A patch of protein surface that mixes carboxylates with nonpolar side chains sets a partner two tasks: to cover the greasy groups, and to compensate any charge it strips of water. The HicB-like antitoxin from Coprobacillaceae presents such a patch. A helical stretch carries L49 among the acidic D45, E52 and D53, strands display C20, Y30, S31 and Q32, and a loop adds D16 and D17.

The target sequence: MALPRKLIYPAVFSYDDGICVYFPDVDGCYSQADSTEEAFYMAKDALELVLEDYIFNMFEDAPKPSQIKDIKVESNQCVALIEVDVDKLIKRNSSKTINKTLTLPSWLNELGIKNKLNFSKILQDGIKKELGI

The starting design, a 77-residue minibinder: SADEEFEEFLKGLSIPELQALRKEMFANIHSLKYQIRAAQAEGADPEEIAALKRQLKDANRLFKIYEDVLNAKKRAQ

This is the structural model for those sequences.
């Protein structure tokens, strides 16, 4: 289907000694702040960091967001929606390192490993040389 | 398991002790997020970034256990 322009997830804000934010639908996405404004900023940054792992599959495997009405909260908690701009996320990560699966003749691979070569660096340099940059 | 041992350790702490631990756990999480962003910006080896992301995922898992224990202890109060 078409790539969404925005990804929106409910976040639970826990008010205690500070503000803790987590996303019920997004494992490993937590943040903490001392004010509401900071909490929103930190929650958005945490969500963006986790969602970066889905750029390469165009967000097809990204978690499905829950509806606010289905989220249970404690008395010190509330729910808010956090929005992420997909285009911004992609553009910010355009220069980020990606994994590239390649094949090498076994003798060349063994020589590289024995001499402790940085294959990633060599590949980058080779690509730049071919392009004159 | 290590997660079960951590949970049992937390259950032995008072609420003030748990609240003091909260800031330290989040400082570690914040530091890992910063390290990942810095490594990405410098074009570090993908395996280095992946290792940091695994550490962050582990830290967040432990924090979830911590929060569940704290909330359960507050409800029992």
């Amino acid at each position: 289907m078409a790539l969404p322009r925005k990804l929106i997830y409910p976040a639970v804000f826990s008010y205690d000694d500070g503000i803790c934010v987590y996303f019920p639908d997004v494992d490993g996405c937590y943040s903490q702040a001392d004010s509401t404004e900071e909490a929103f900023y930190m929650a958005k940054d945490a969500l963006e960091l986790v969602l970066e792992d889905y750029i390469f599959n165009m967000f097809e495997d990204a978690p499905k967001p829950s509806q606010i009405k289905d989220i249970k909260v404690e008395s010190n908690q509330c729910v808010a929606l956090i929005e992420v701009d997909v285009d911004k996320l992609i553009k910010r990560n355009s220069s980020k390192t990606i994994n590239k699966t390649l094949t090498l003749p076994s003798w060349l691979n063994e020589l590289g490993i024995k001499n402790k070569l940085n294959f990633s660096k060599i590949l980058q340099d080779g690509i730049k040389k071919e392009l004159g940059i | 398991s290590a997660d079960e041992e951590f949970e049992e350790f937390l259950k032995g702490l008072s609420i003030p002790e748990l609240q003091a631990l909260r800031k330290e756990m989040f400082a570690n999480i914040h530091s890992l997020k910063y390290q990942i962003r810095a490594a990405q910006a410098e074009g570090a080896d993908p395996e280095e970034i992946a290792a940091l992301k695994r550490q962050l995922k582990d830290a967040n898992r432990l924090f979830k256990i911590y929060e569940d224990v704290l909330n359960a202890k507050k409800r029992a109060q």

The binder meets the target with its second and third helices. All structures and effects described here are computed, from predicted complexes assessed at the interface, and none is measured.

The first mutant is F26L, in the binder's second helix, where the phenyl ring lies against C20, Y30, S31 and Q32 of the target. It is predicted to bind about as well as the starting design, which stays in place. Leucine keeps only the contact with Q32, and binder K33 loses its packing on target L49. A smaller hydrophobic group apparently suffices here.

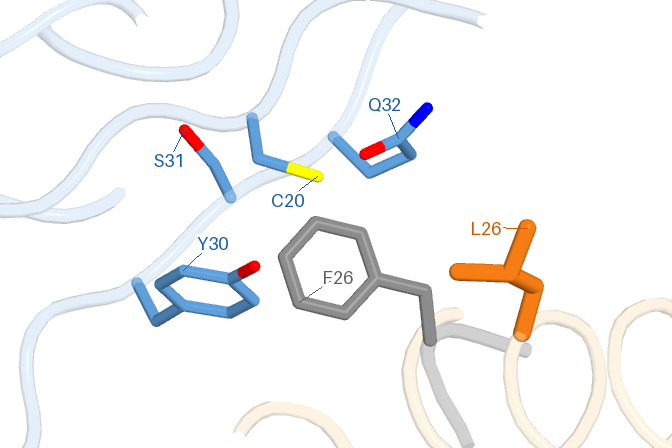
F26L beside target C20, Y30, S31 and Q32, with the old side chain gray, the new one orange and the target's residues blue. In every panel, a dashed line is a polar contact in that particular model; only those that persist from model to model count as bonds in the text.

R37E reverses a charge on the same helix. The arginine pairs with target D45 and E52 and rests on L49, close to the like charge of R92. The mutation is expected to reduce affinity. No reliable pose emerges, but a carboxylate set among the target's acids would plausibly turn attraction into repulsion.

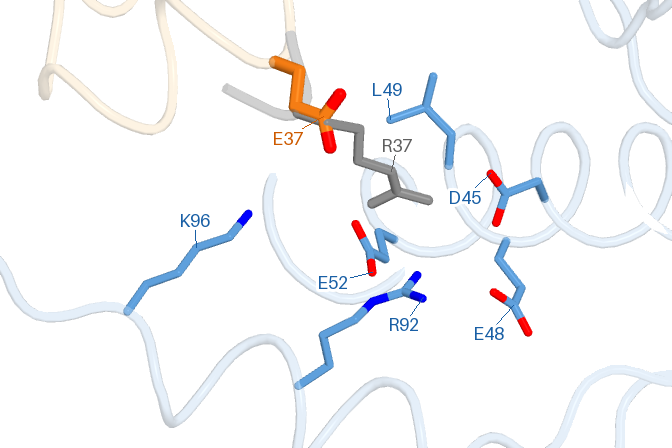
R37E with target D45, E48, L49, E52, R92 and K96.

In the third helix, K64Y replaces a lysine that only grazes target Y30. This mutant underperforms in silico. Its placement on the target is uncertain, and so faint an original contact does little to explain the loss.

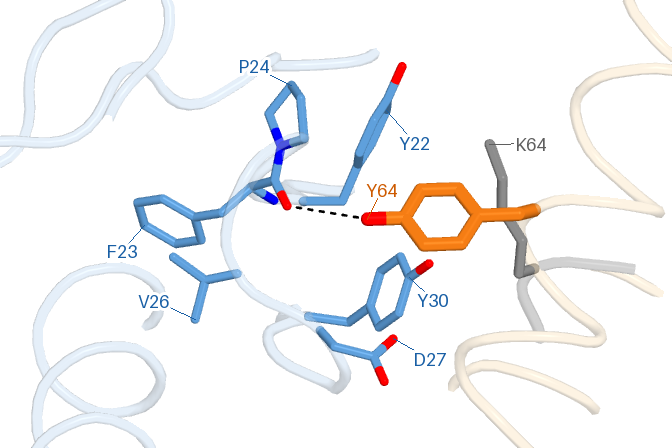
K64Y with target Y22, F23, P24, V26, D27 and Y30.

F26Q puts an amide in place of the ring that covers target C20, Y30, S31 and Q32. The result is expected to be a weaker binder, and the complex cannot be modelled with confidence. Since leucine is tolerated, the likely trouble is polarity: an amide is costly to bury without hydrogen-bond partners.

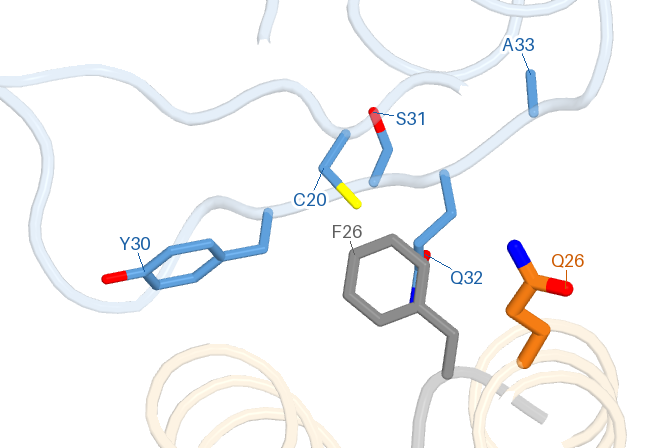
F26Q with target C20, Y30, S31, Q32 and A33.

R37K keeps the positive charge that engages target D45 and E52 above L49. It is predicted to bind worse, with no dependable pose. Charge alone therefore seems insufficient. Arginine's broad, flat guanidinium can span neighboring carboxylates in a way that lysine's compact ammonium group cannot easily copy.

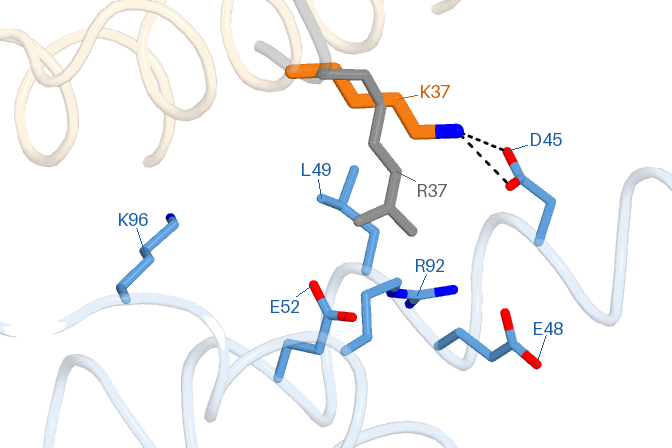
R37K with target D45, E48, L49, E52, R92 and K96.

With K64E, the lysine at the edge of target Y30 becomes an acid. Affinity is expected to fall, and the binding geometry is unresolved. Tyrosine and glutamate both remove a positive charge, so the lysine may contribute through general attraction to an acidic target.

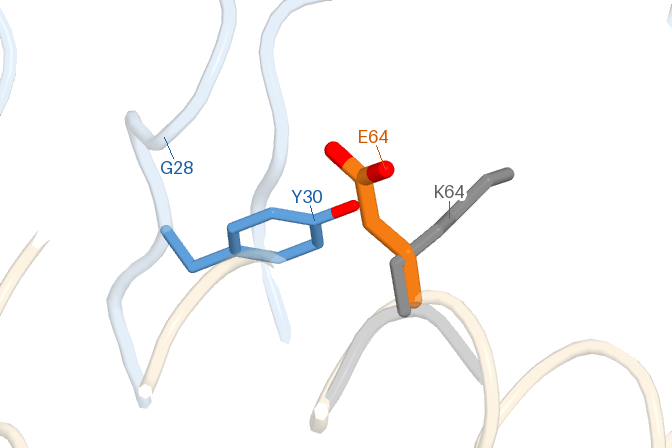
K64E, laid onto the earlier design's pose, with target G28 and Y30.

H30D alters a second-helix histidine that just brushes target M42. The mutant outperforms the starting design in silico and becomes the best design so far. Aspartate touches M42 just as lightly, so direct contacts do not account for the gain. One possibility is that it steadies binder K33, a helical turn away.

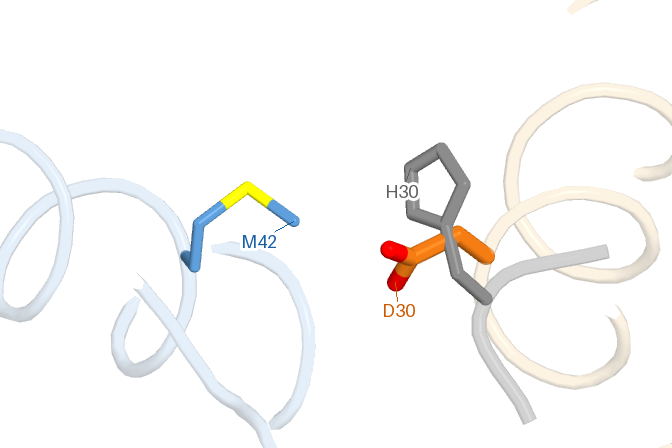
H30D beside target M42.

On this new background, K53T shortens a third-helix lysine that forms salt bridges with target E52 and D53. Predicted affinity is essentially unchanged, and the mutation is not kept. Threonine rests against D53, while binder K57 takes up a salt bridge to that residue, probably making up for the missing charge.

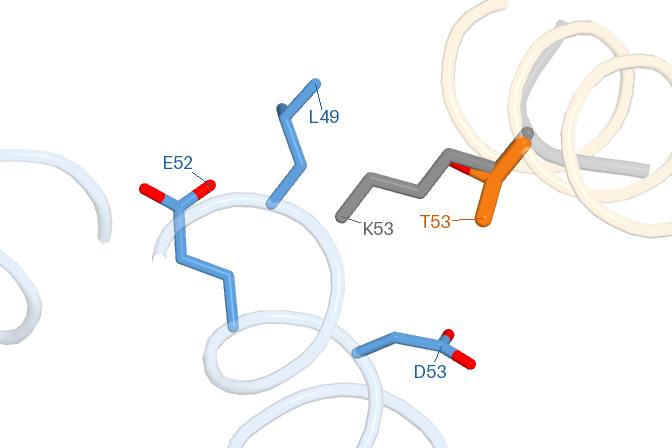
K53T with target L49, E52 and D53.

F26W enlarges the aromatic group lying on target C20, Y30, S31 and Q32. It is predicted to bind worse than the best design so far. The indole touches the same residues, while binder R37 loses a salt bridge to target E48. The extra bulk seems to gain nothing and may shift the helix.

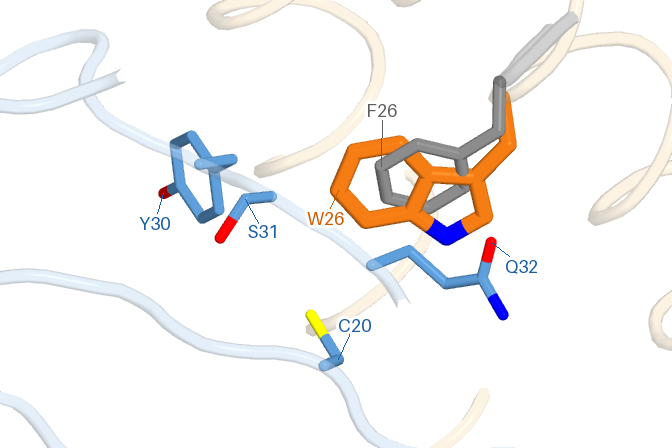
F26W against target C20, Y30, S31 and Q32.

I36R introduces a charge in the second helix, where isoleucine sits against target L49. This mutant is expected to be a much weaker binder, and no trustworthy pose is found. Although acids lie nearby, this position faces a leucine. Arginine probably spoils that hydrophobic contact, and it may also repel the binder's own K33 and R37.

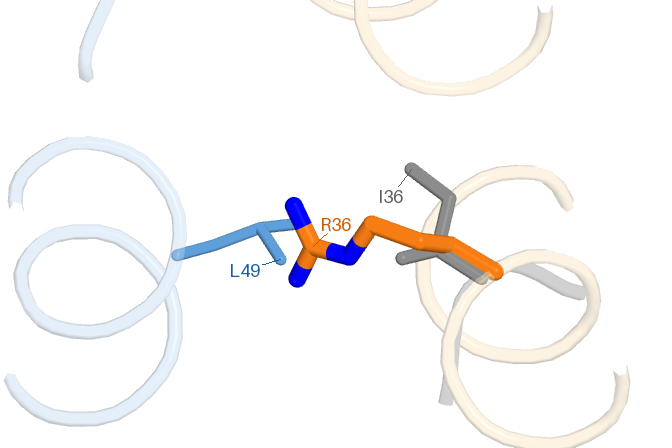
I36R, laid onto the earlier design's pose, with target L49.

E42S trims a second-helix glutamate that has only a glancing contact with target K96. The mutant performs about the same in silico and is set aside. Serine makes no persistent contact with the target, consistent with a peripheral position that contributes little.

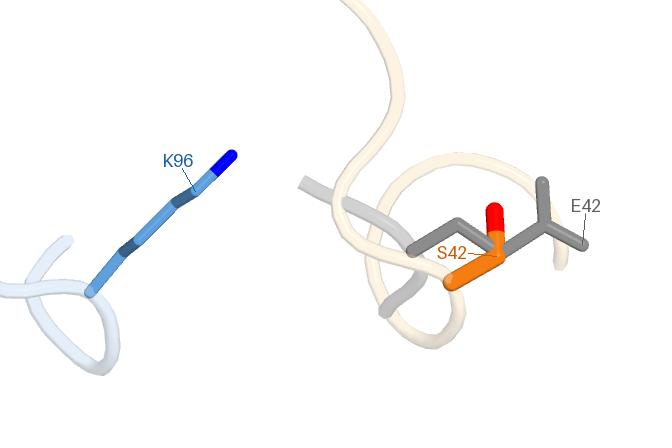
E42S near target K96.

K33R changes the lysine that hydrogen-bonds to the backbone of target Y30 and lies across L49. The mutation is expected to enhance affinity, making H30D/K33R the best design so far. Arginine preserves those interactions and also packs on A46, while binder N60 gains a hydrogen bond to the Y30 backbone. The larger side chain probably fills the space between the target's strand and helix more completely while still donating to the backbone.

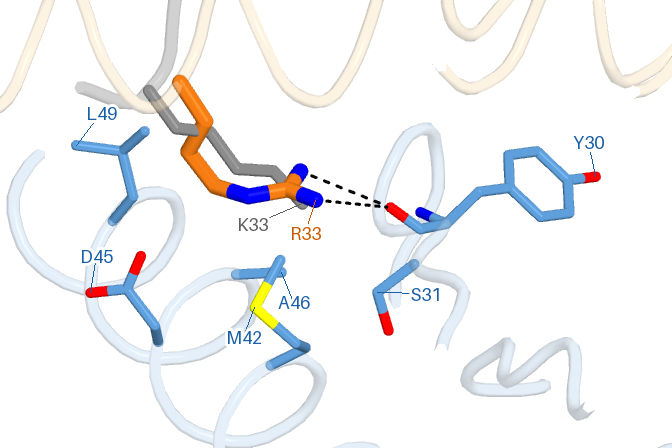
K33R with target Y30, S31, M42, D45, A46 and L49.

F63Q exchanges a third-helix ring, packed on target C20 and Y30, for an amide. The mutant is predicted to bind better, and H30D/K33R/F63Q is carried forward as the best design so far. Glutamine still lies on Y30. Binder E67 now packs there too as N60 gives up its own packing on that residue, and binder R22 gains a salt bridge to target D16. A slimmer side chain may let the neighbors settle more favorably.

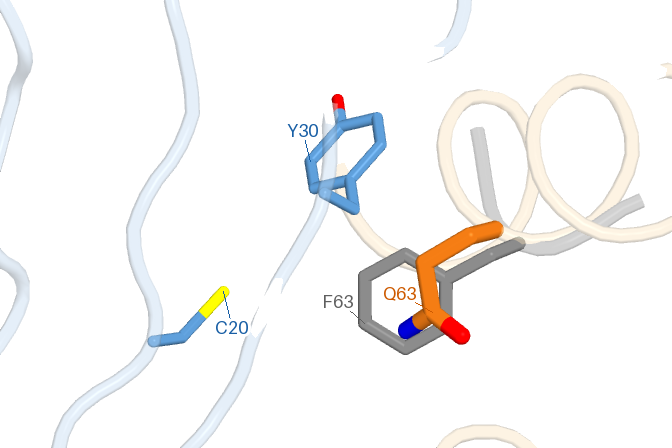
F63Q with target C20 and Y30.

R37Y replaces the arginine that bridges target D45 and E52, lies on L49 near R92, and by now also hydrogen-bonds to the D45 backbone. It underperforms in silico. Tyrosine retains the backbone bond and packs on D45, L49 and R92, but forms no salt bridges. Together with the glutamate and lysine results, this suggests that the position needs both the charge and the shape of arginine.

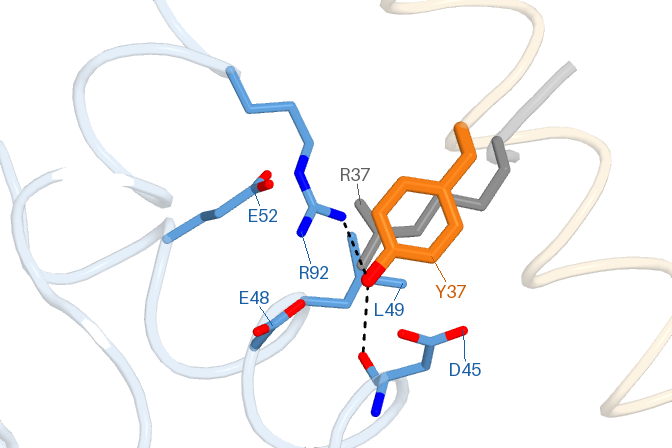
R37Y with target D45, E48, L49, E52 and R92.

R22Y acts on the second-helix arginine paired with target D16. A large reduction in affinity is expected. The new ring packs on C20, and the interface rearranges: binder K23 and D30 bond to the backbone of target D17 and Q32, respectively, and R33 pairs with D45. Meanwhile binder K74 loses D16, N60 its bond to the Y30 backbone, and K64 its packing on Y30. The gains apparently cannot offset an unpaired D16 and a looser hold on Y30.

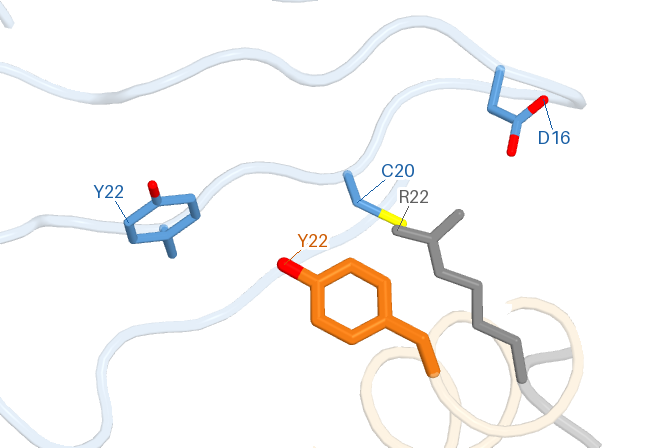
Binder R22Y with target D16, C20 and Y22.

In E67M, the third-helix glutamate resting on target Y30 gives way to a nonpolar chain. This mutant is predicted to bind far worse. Methionine hardly reaches Y30, and binder R22 leaves D16 for D17 and C20, while binder Q19 hydrogen-bonds to D16. The glutamate may serve both to cover the tyrosine and to keep R22 in position.

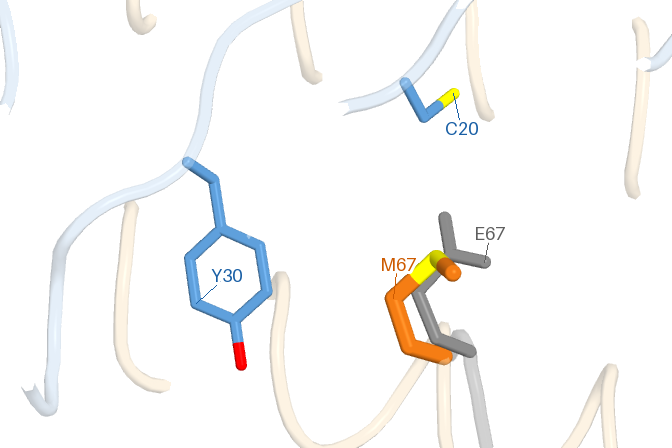
E67M with target C20 and Y30.

R33L puts a purely hydrophobic group where arginine bonds to the backbone of target Y30 and packs on A46 and L49. It is expected to be a weaker binder than the best design so far. Leucine keeps only A46. Lysine and arginine both reach L49 and the Y30 backbone, so length and a donor at the tip appear to matter.

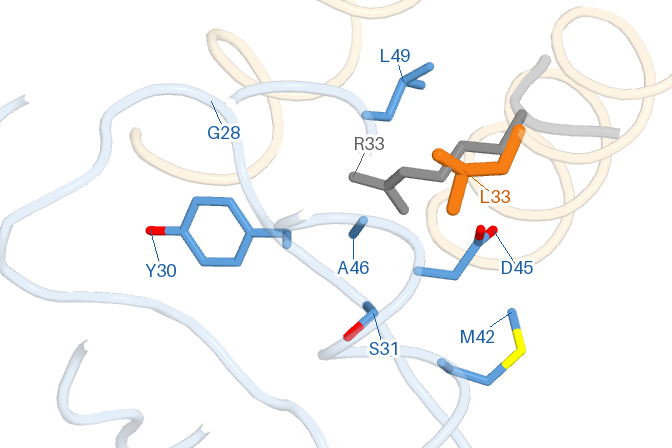
R33L with target G28, Y30, S31, M42, D45, A46 and L49.

Q19K changes a second-helix glutamine that bonded to target D16 in the starting design but now has no lasting contact. No appreciable change in affinity is predicted, and glutamine stays. The lysine does form a salt bridge with D16, which may add little because binder R22 and K74 already serve that carboxylate.

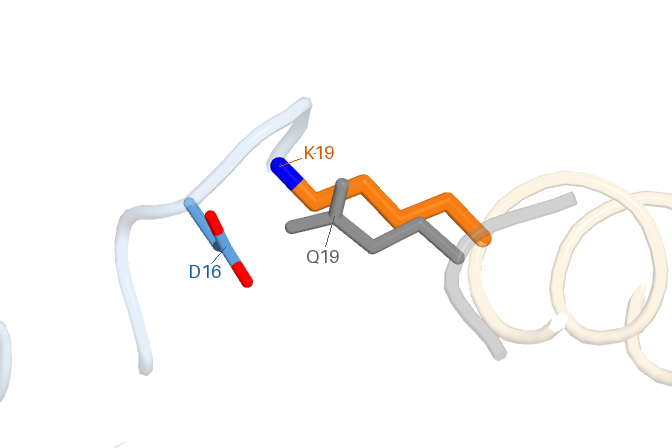
Q19K beside target D16.

E67D shortens the glutamate on target Y30 by a methylene while keeping its charge. The mutant underperforms by a wide margin in silico. Aspartate hydrogen-bonds to Y30 instead of packing on it, and binder R33 gains a salt bridge to D45, but R22 loses D16 and N60 loses its bond to the Y30 backbone. Methionine also disrupts the R22 pairing, which suggests that glutamate's length and charge are needed together.

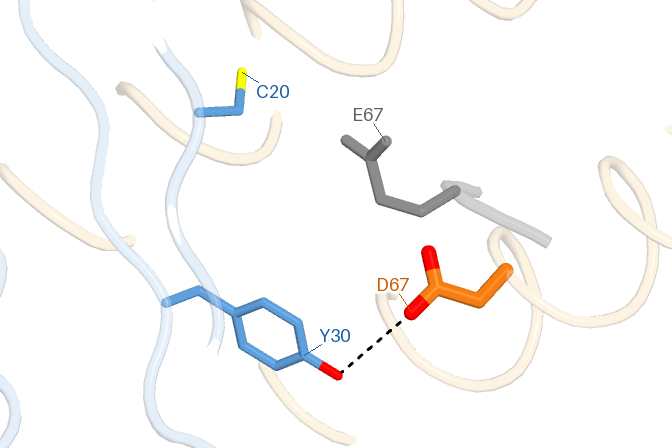
E67D with target C20 and Y30.

The best design overall is H30D/K33R/F63Q, which has a confidently modelled interface and is predicted to bind far better than the starting design.

Its sequence: SADEEFEEFLKGLSIPELQALRKEMFANIDSLRYQIRAAQAEGADPEEIAALKRQLKDANRLQKIYEDVLNAKKRAQ

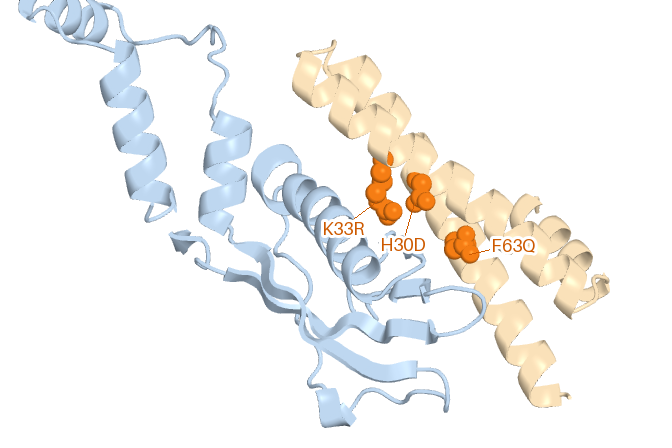
The final complex, with the target pale blue, the binder pale orange and the side chains that differ from the start as orange spheres.

Against this target, the predictions favor a binder that covers Y30 and L49 closely and meets the surrounding acids with well-placed cations. On the binder's second helix, that means arginine at 33 to join the target's Y30 backbone to A46 and L49, arginine at 37 for D45 and E52, and arginine at 22 for D16. Hydrophobic I36 suits target L49, and position 26 takes phenylalanine or leucine. Aspartate is preferred to histidine at binder position 30, for reasons the contacts leave open.

On the third helix, the predictions favor Q63, K64 and E67 against the target's Y30, with N60 bonding to the nearby backbone. Binder positions 19, 42 and 53 tolerate the substitutions tried. The changes to avoid are a charge at 36, a polar or oversized group at 26, a short nonpolar chain at 33, loss of the cation at 22 or 64, and even conservative replacements of R37 or E67. In these models, a new contact is worth little if it duplicates an existing one or unsettles those around target D16 and Y30.